Editing a nanobody against a DUF3471 domain-containing protein

The target, from Pontibacter aydingkolensis: MRTNATQLARYAGEYQVAPKMSFIVKVNGSQLFVEAPGQDKFEVFPEAEDKLFVKVAPAQVTFEKDENGQIAKMNLHHGGRAMPAKKIN

The starting nanobody (VHH), 120 residues: QVKLQQSGGGLVQPGGSLRLSCAASESFDGFSIMGWYRQAPGNQRELVATIILKDLKMYADSVKGRFTISRDNAKNTVYLQMNNLEPGDTAVYYCNLVLFGDDGGSDEYWGQGTQVTVSS

Here is the predicted structure of the unmutated complex.
């Protein structure tokens, strides 16, 4: 699956996983990265529509849309469980 | 309710090393996020190291290459190894644990804080 930079840019933003912890999603060209605030990052790679995988760990990332079609939520998946994070920016 | 007990810390000279520990009062599964934050007087708290799941680790640029986060699941403990310490590392360090329920809810726990002072 090929995803252009414009489609990847829709995922960019900050996603709150806990009161003091969030994930920041950033686009660099055709690459998508997830980072914790002020820290380094890991790359995620497209697998299907709104689904990406992490190469350095057994984990996947999905994005969910709200009723208006806007990205509202990110999930980090591992072993059939998910860490949900609500988009706050 | 999980309680986090921190230990380690203290006064060291620049270039020195310390190892901080953060032990949980109960076992928890590896489906978690653990982190170390620090706060110097008059500053905002900053996240310096994070470990997601077993071994997905991230570091602030200011500590990368000098600090290492690790966990010992048998002891329910997370560590922060701090090498080549600098005066700018002086702060109270807090460990943090986020656990996730089956319904997607999360619980966040904090340690009591450990002072690290780096002074010539």
């Amino acid at each position: 699956m090929r995803t252009n930079a414009t489609q990847l840019a829709r995922y960019a933003g900050e996603y709150q996983v806990a009161p003091k912890m969030s994930f920041i999603v950033k686009v660099n060209g055709s690459q998508l990265f997830v980072e914790a605030p002020g820290q380094d990052k890991f790359e995620v790679f497209p697998e299907a529509e709104d689904k990406l995988f992490v190469k350095v760990a057994p984990a996947q990332v999905t994005f969910e849309k709200d009723e208006n079609g806007q990205i509202a939520k990110m999930n980090l998946h591992h072993g059939g469980r998910a860490m949900p994070a609500k988009k706050i920016n | 309710q999980v309680k986090l007990q921190q230990s380690g810390g203290g006064l060291v000279q620049p270039g020195g090393s310390l190892r901080l520990s953060c032990a949980a009062s109960e076992s928890f599964d590896g489906f978690s996020i653990m982190g170390w934050y620090r706060q110097a007087p008059g500053n905002q708290r900053e996240l310096v190291a994070t470990i997601i799941l077993k071994d997905l680790k991230m570091y602030a640029d200011s500590v990368k290459g000098r600090f290492t986060i690790s966990r010992d699941n048998a002891k329910n403990t997370v560590y922060l190894q701090m090498n080549n310490l600098e005066p700018g590392d002086t702060a109270v360090y807090y460990c943090n644990l986020v656990l996730f329920g089956d319904d997607g809810g999360s619980d966040e726990y904090w340690g009591q804080g450990t002072q690290v002072t780096v002074s010539s």

In the starting model, the nanobody covers a hydrophobic patch formed by target V17, M21, F23 and M83, flanked by R81 on one side and the Q39–D40 region on the other. CDR1 and CDR3 work around M83 and R81, while CDR2 and nearby framework residues reach Q39, D40 and F42. Numbering runs sequentially along each chain and follows no antibody scheme.

All structures and outcomes here are computed predictions, and none comes from an assay. Each step edits the parent, meaning the best design so far, and is compared with it.

1. F31L, S32V and S106V go in together. In CDR1, F31 lies against target H78, R81, A82 and M83, and S32 grazes M83; in CDR3, S106 grazes target V17. Predicted affinity decreases sharply, and the variant has no reliable binding pose. Losing the broad ring at 31 is a plausible cause, since the serines contribute little contact, but the three edits cannot be separated.

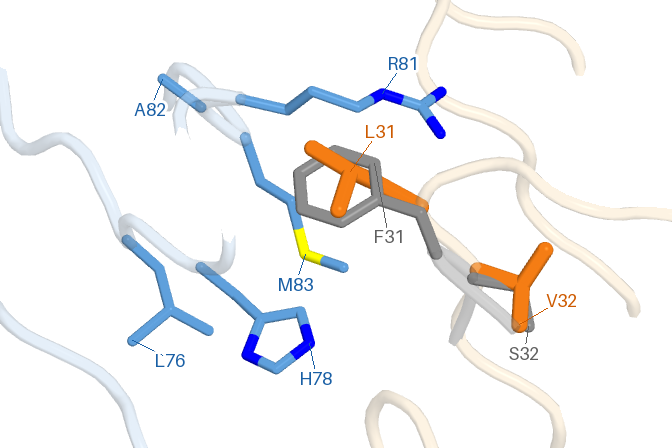
F31L and S32V overlaid on the parent's pose near target H78, R81 and M83, with old side chains gray, new ones orange and target residues blue. Throughout, dashed lines are the polar contacts of just the one model drawn; the text follows the consensus of the predictions, so the two can differ.

2. F31Y alone adds a hydroxyl to the ring that meets target H78, R81, A82 and M83. Predicted affinity decreases. The model cannot place this variant with confidence, so the reason is uncertain, though the ring's surroundings in this parent may leave little room for a polar tip.

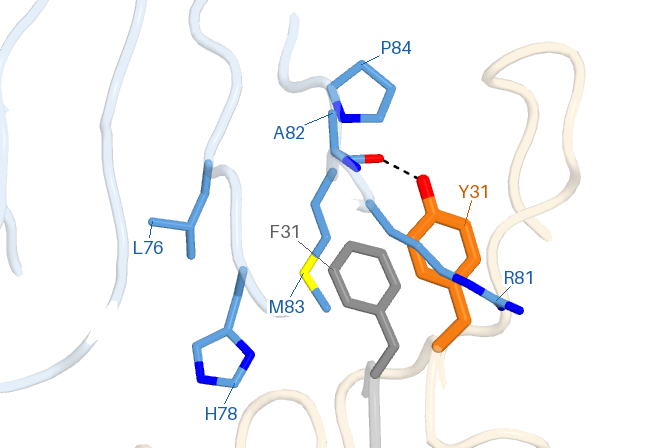
F31Y beside target L76, H78, R81, A82 and M83.

3. I33D changes the CDR1 residue resting on target V17, F23 and M83. The result is a large decrease in predicted affinity, with no dependable pose. Burying a carboxylate among nonpolar side chains means stripping away its water without supplying a partner, which probably explains why this single edit costs so much.

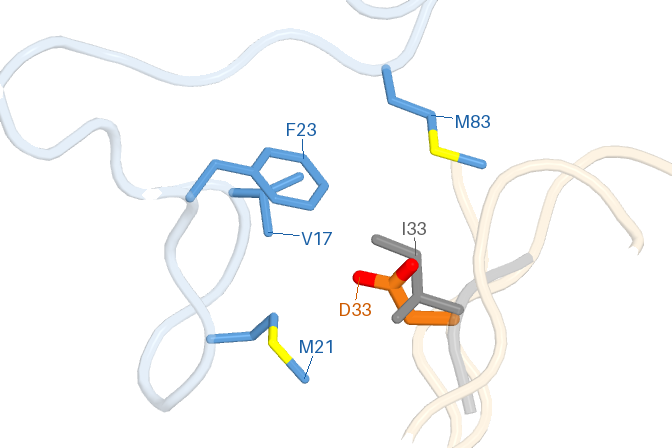
I33D overlaid on the parent's pose, with target V17, M21, F23 and M83.

4. D29T, M58K and F100E span all three CDRs. D29 forms a salt bridge with target R81, and M58 lies across target E35, A36, Q39, D40 and F42. F100 covers target V17, M83 and P84 while its backbone hydrogen-bonds to R81. Predicted affinity decreases steeply and the placement becomes uncertain. Removing a salt bridge and charging two packing residues could each hurt, and the nearby target acids evidently do not let K58 rescue the combination.

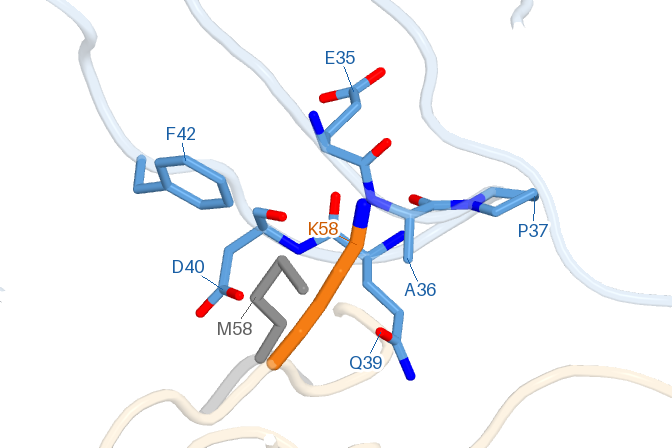
M58K overlaid on the parent's pose near target E35, Q39, D40 and F42.

5. With D29G, F31T and T50W, the edits fall on the salt bridge to target R81, the ring beside target M83, and a CDR2 hydrogen bond to target Q39. Here predicted affinity decreases, and no pose is convincing. CDR1 may lose its grip as two side chains shrink, or the bulky tryptophan may crowd the interface.

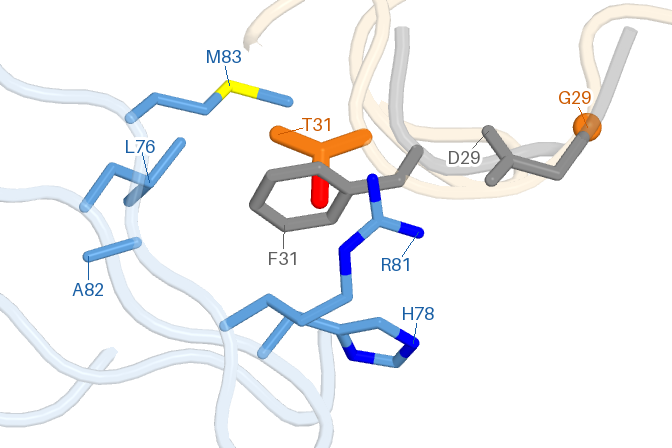
F31T and D29G overlaid on the parent's pose near target H78, R81 and M83.

6. F31L returns, joined by M58N and V98I. F31 meets target H78 and R81–M83, M58 spreads over the surface around target Q39 and F42, and V98 in CDR3 sits against target A18. A large decrease in predicted affinity follows, again without a trustworthy pose. Sharing F31L with step 1 makes that edit a suspect, although the shorter, polar N58 could also give up useful packing.

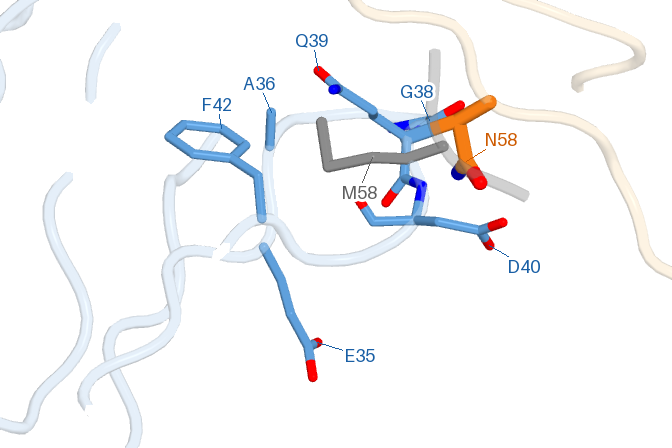
M58N among target E35, A36, Q39, D40 and F42.

7. G104M gives a side chain to a CDR3 glycine that only brushes target P84. Predicted affinity is essentially unchanged, and the parent stays. The methionine also just brushes P84, so in this pose the extra hydrophobic surface seems to find nothing to bury itself against.

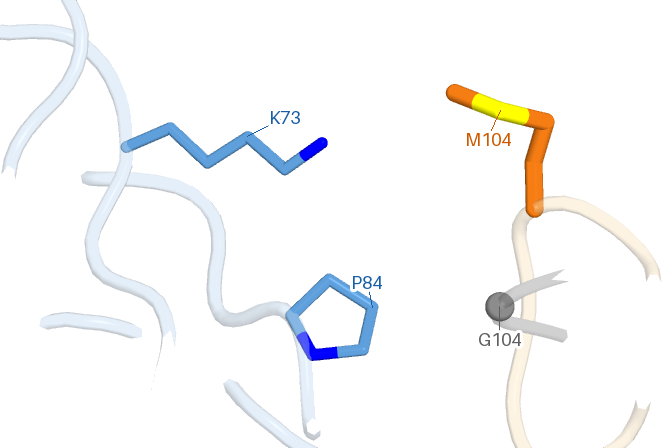
G104M near target K73 and P84.

8. F31A, Y59T and F100L replace three aromatics. F31 and F100 both contact target M83 and its neighbors, while Y59 in CDR2 hydrogen-bonds to target D40 through its backbone. Predicted affinity decreases, and the binding mode is unresolved. Threonine can in principle keep backbone bonds, so reduced coverage around M83 is the likelier explanation.

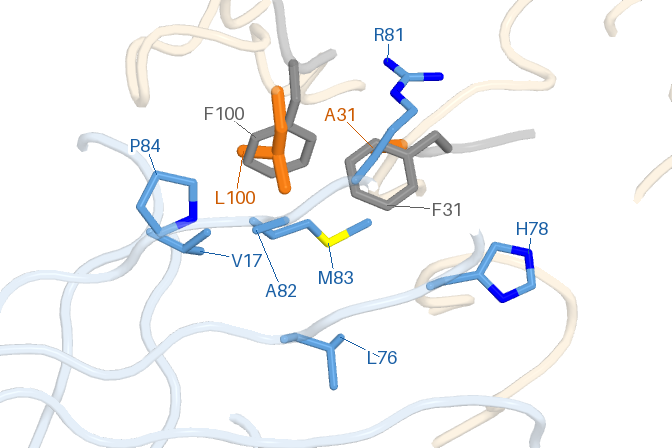
F100L and F31A overlaid on the parent's pose around target V17, R81, M83 and P84.

9. F31S and S32T alter the CDR1 pair next to target M83, and L56N alters a CDR2 leucine that leans on target F42. The combination decreases predicted affinity. The nanobody shifts: S31 contacts only target R81, T32 has no steady partner, and N56 skims target Q39. Binder I33 trades target F23 for A18, and framework Y37 moves its hydrogen bond from the backbone of target K20 to that of P19. These new contacts apparently do not offset the missing ring and the loss of D29's salt bridge.

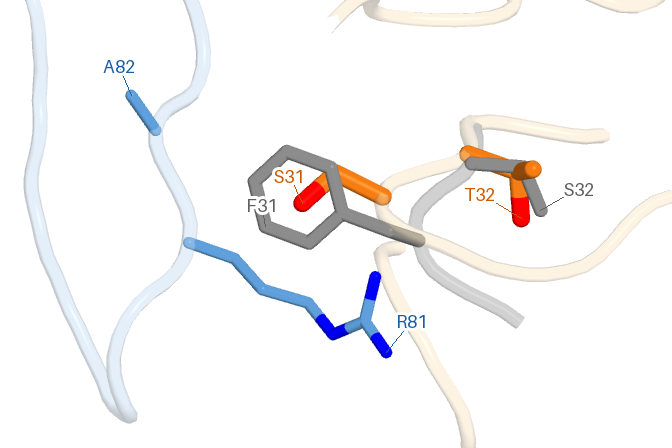
F31S and S32T by target R81 and A82, with the old binder overlaid on the new pose.

10. F31Y and G104M are combined with D55N. F31 contacts target H78 and R81–M83, G104 brushes target P84, and D55 in CDR2 has no steady target contact. Predicted affinity increases, and all three edits enter the parent. The pose shifts, with binder I33 and Y37 changing partners as in step 9. Y31 holds target R81, A82 and M83, while M104 now lies against target N75, H77 and A82 and makes a backbone hydrogen bond to K73. N55 still has no steady partner. Since F31Y alone decreases predicted affinity and G104M alone is neutral, the gain seems to depend on the combination and its new pose, or on an indirect effect of removing the charge at 55.

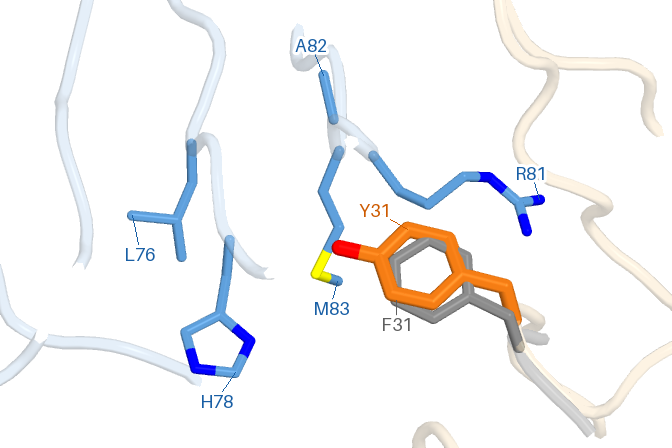
F31Y by target H78, R81, A82 and M83, with the old binder overlaid on the new pose.

11. Y31I, F100S and E108M are applied to this new parent. Y31 rests on target R81–M83, F100 on target V17, M83 and P84, and E108 in CDR3 on target P19. Predicted affinity decreases greatly, leaving no credible pose. As in step 8, both rings around M83 are gone, which probably leaves that hydrophobic surface poorly covered.

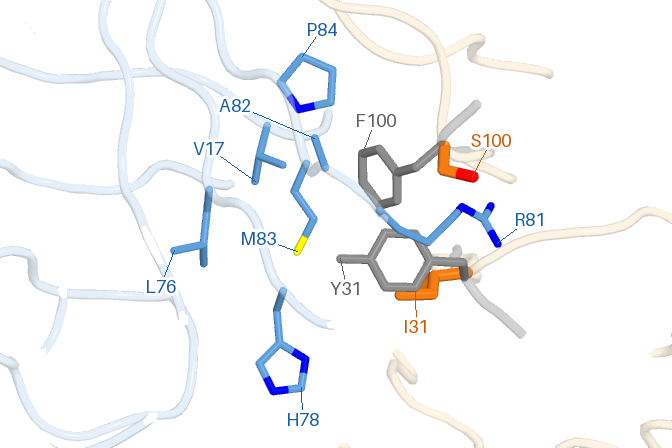
Y31I and F100S overlaid on the parent's pose near target V17, R81, M83 and P84.

12. Y31N comes with T50V and G101S. Y31 covers target R81–M83, T50 now contacts target M21, and G101 in CDR3 lightly touches target R81 and A82. There is a large decrease in predicted affinity. In a shifted pose, N31 only grazes R81 and A82, V50 keeps M21, and S101 has no steady contact. Binder L53 picks up target L76 and H78, but binder I52 and M58 lose target P37 and G38. The small amide seems a poor substitute for the ring, and serine may also restrict a loop that relies on glycine's flexibility.

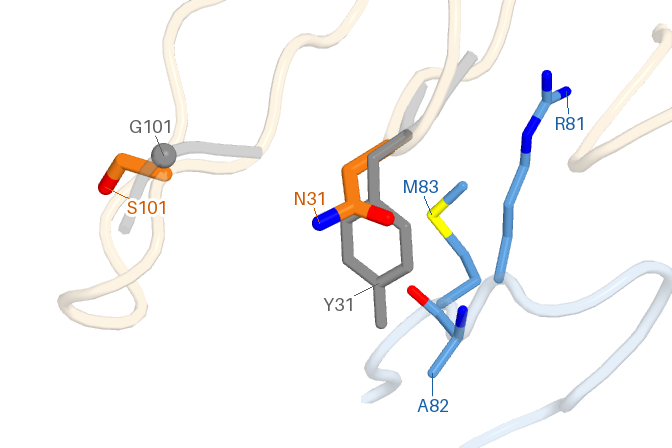
Y31N and G101S near target R81, A82 and M83, with the old binder overlaid on the new pose.

13. L56S changes a CDR2 leucine that, in the current pose, lies against the target loop at G38 and Q39. Predicted affinity increases, and the edit is kept. S56 makes only light contact with G38, so added packing does not explain the gain. A small polar residue may simply suit this loop's exposed backbone better than a leucine does.

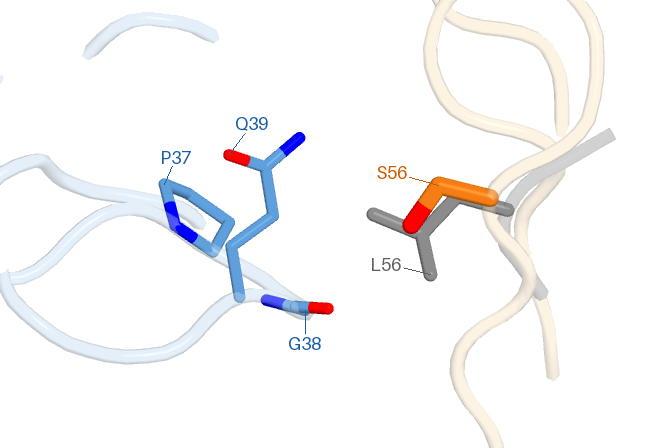
L56S next to target P37, G38 and Q39.

14. The edits are T50A, M58L and M104L. T50 contacts target M21, M58 contacts target P37 and G38, and M104 lies on target N75, H77 and A82 with a backbone bond to K73. Together they increase predicted affinity and are carried forward. A50 just reaches M21, L58 lightly touches M21, P37 and G38, and L104 retains N75 and the K73 bond. The contacts get lighter and offer no clear explanation. Leucine has less flexibility to lose on binding than methionine, which might help, but no single edit can take the credit.

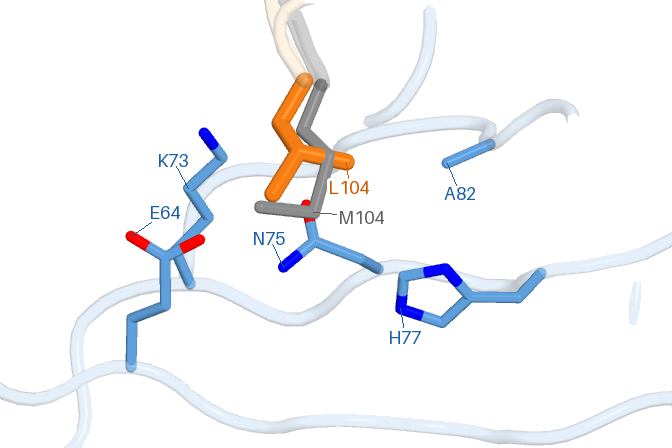
M104L near target K73, N75, H77 and A82.

15. L58I moves the branch point of a side chain in light contact with target M21, P37 and G38. Predicted affinity stays about level, so the parent keeps L58. I58 settles more firmly against M21, while binder I33 loses target M83, and the two changes may cancel.

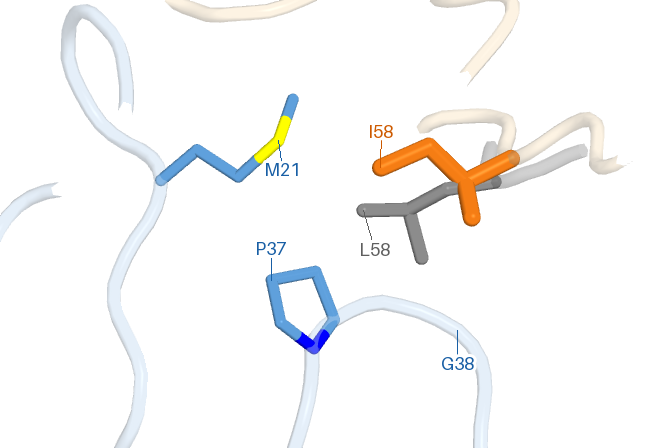
L58I beside target M21, P37 and G38.

16. Y31D, I33V and F100Y edit three residues that all touch target M83. Y31 also covers target R81 and A82, I33 covers V17, A18 and M21, and F100 covers V17 and P84. Predicted affinity decreases substantially. D31 merely grazes A82, V33 keeps only A18 and M21, and Y100 retains V17 and P84, adding a hydrogen bond to the V17 backbone. None now packs against M83. Binder D29 and D102 also lose their salt bridges to R81, binder K54 comes near that like charge, and L104 loses its bond to target K73. One new hydrogen bond probably cannot repay all this.

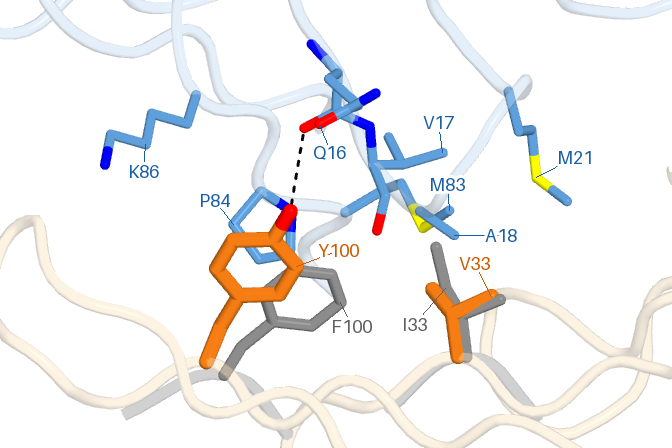
F100Y and I33V near target V17, A18, M21 and M83, with the old binder overlaid on the new pose.

17. Y31N is paired with S106I and E108W. Y31 sits on target R81–M83, S106 skims target P84, and E108 contacts target P19. The decrease in predicted affinity is large. I106 does press against P84, and W108 spreads over target Q16, A18 and P19, but N31 hardly reaches R81 and A82. Binder I33 loses A18 and M83, and F100 loses its backbone bond to R81. Extra bulk at the edge apparently cannot replace contacts at the center.

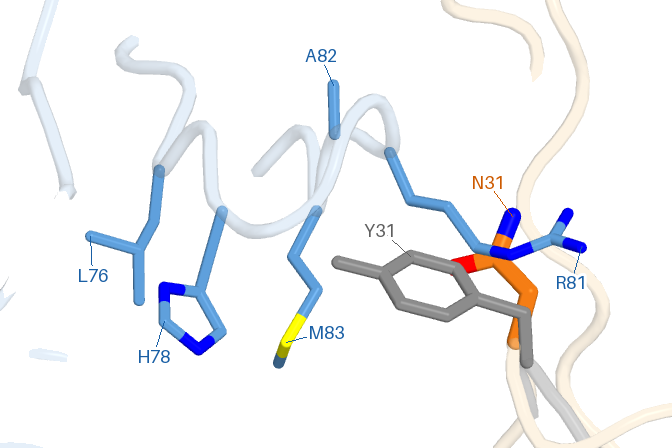
Y31N beside target H78, R81, A82 and M83.

18. L58T, N96F and S106H are made together. L58 lightly touches target M21, P37 and G38, N96 in CDR3 lies against target P19, and S106 skims target P84. Predicted affinity decreases by a wide margin. F96 contacts target A18 as well as P19, T58 only grazes G38, and H106 still skims P84. Despite new hydrogen bonds from binder Q44 and G101 to target K20 and A82, binder I33 loses A18 and M83, and Y37 loses its packing against K20. The new ring may wedge the core apart, though it is not tested alone.

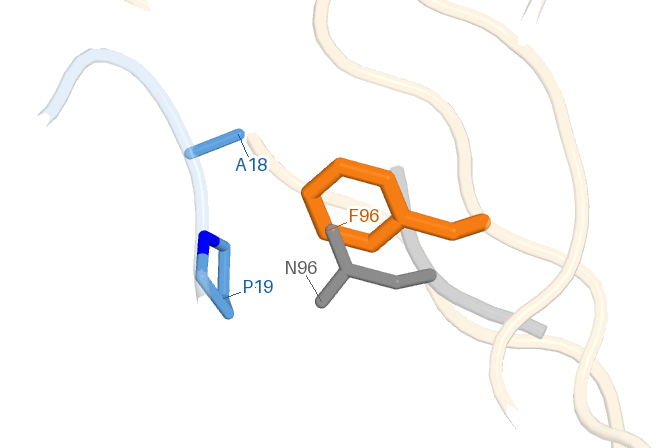
N96F against target A18 and P19.

19. D29Y, Y31S and F100Q change the three residues that engage target R81 through a salt bridge, ring packing and a backbone bond, respectively. Y31 and F100 also cover target M83. Predicted affinity decreases heavily, and no pose can be assigned with confidence. Losing the charge pair along with both rings is the likely reason.

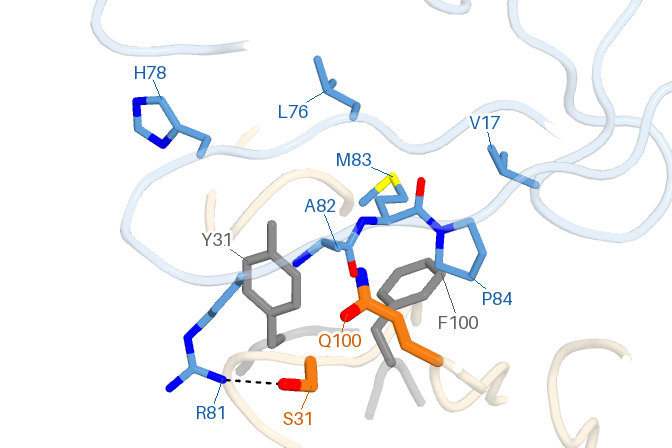
F100Q and Y31S near target V17, R81, M83 and P84.

The best design is the parent from step 14: QVKLQQSGGGLVQPGGSLRLSCAASESFDGYSIMGWYRQAPGNQRELVAAIILKNSKLYADSVKGRFTISRDNAKNTVYLQMNNLEPGDTAVYYCNLVLFGDDLGSDEYWGQGTQVTVSS

It carries F31Y, T50A, D55N, L56S, M58L and G104L. Its predicted affinity is far higher than that of the starting nanobody, and its interface is modelled with confidence.

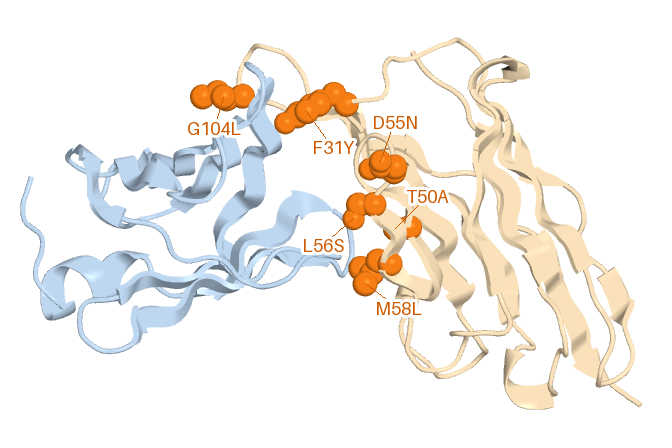
The final complex, with the target pale blue, the binder pale orange and side chains that differ from the start as orange spheres.

The predictions favor a binder that covers target M83 and the neighboring V17, A18 and M21 with nonpolar side chains. Binder Y31, I33, L53 and F100 surround M83, while L47, I52 and V98 extend the coverage to M21 and A18. Keep a hydrophobic residue at 33 and aromatic rings at 31 and 100. The evidence for those rings comes from combined edits, and tyrosine at 31 is favored only in the context that brings the shifted pose.

Around this core, the favored design pairs target R81 with two acids, D29 and D102, and with the backbone of F100. Target P19 is held by binder Y37, N96, E108 and W110, and L104 reaches target N75 and K73. Near the target's P37–G38 loop, the predictions prefer a small polar residue at 56, where serine hydrogen-bonds to the G38 backbone in the final model, and accept leucine or isoleucine at 58. They argue against burying a charge at 33, shrinking the rings, or adding peripheral bulk that costs I33 its contacts with A18 and M83.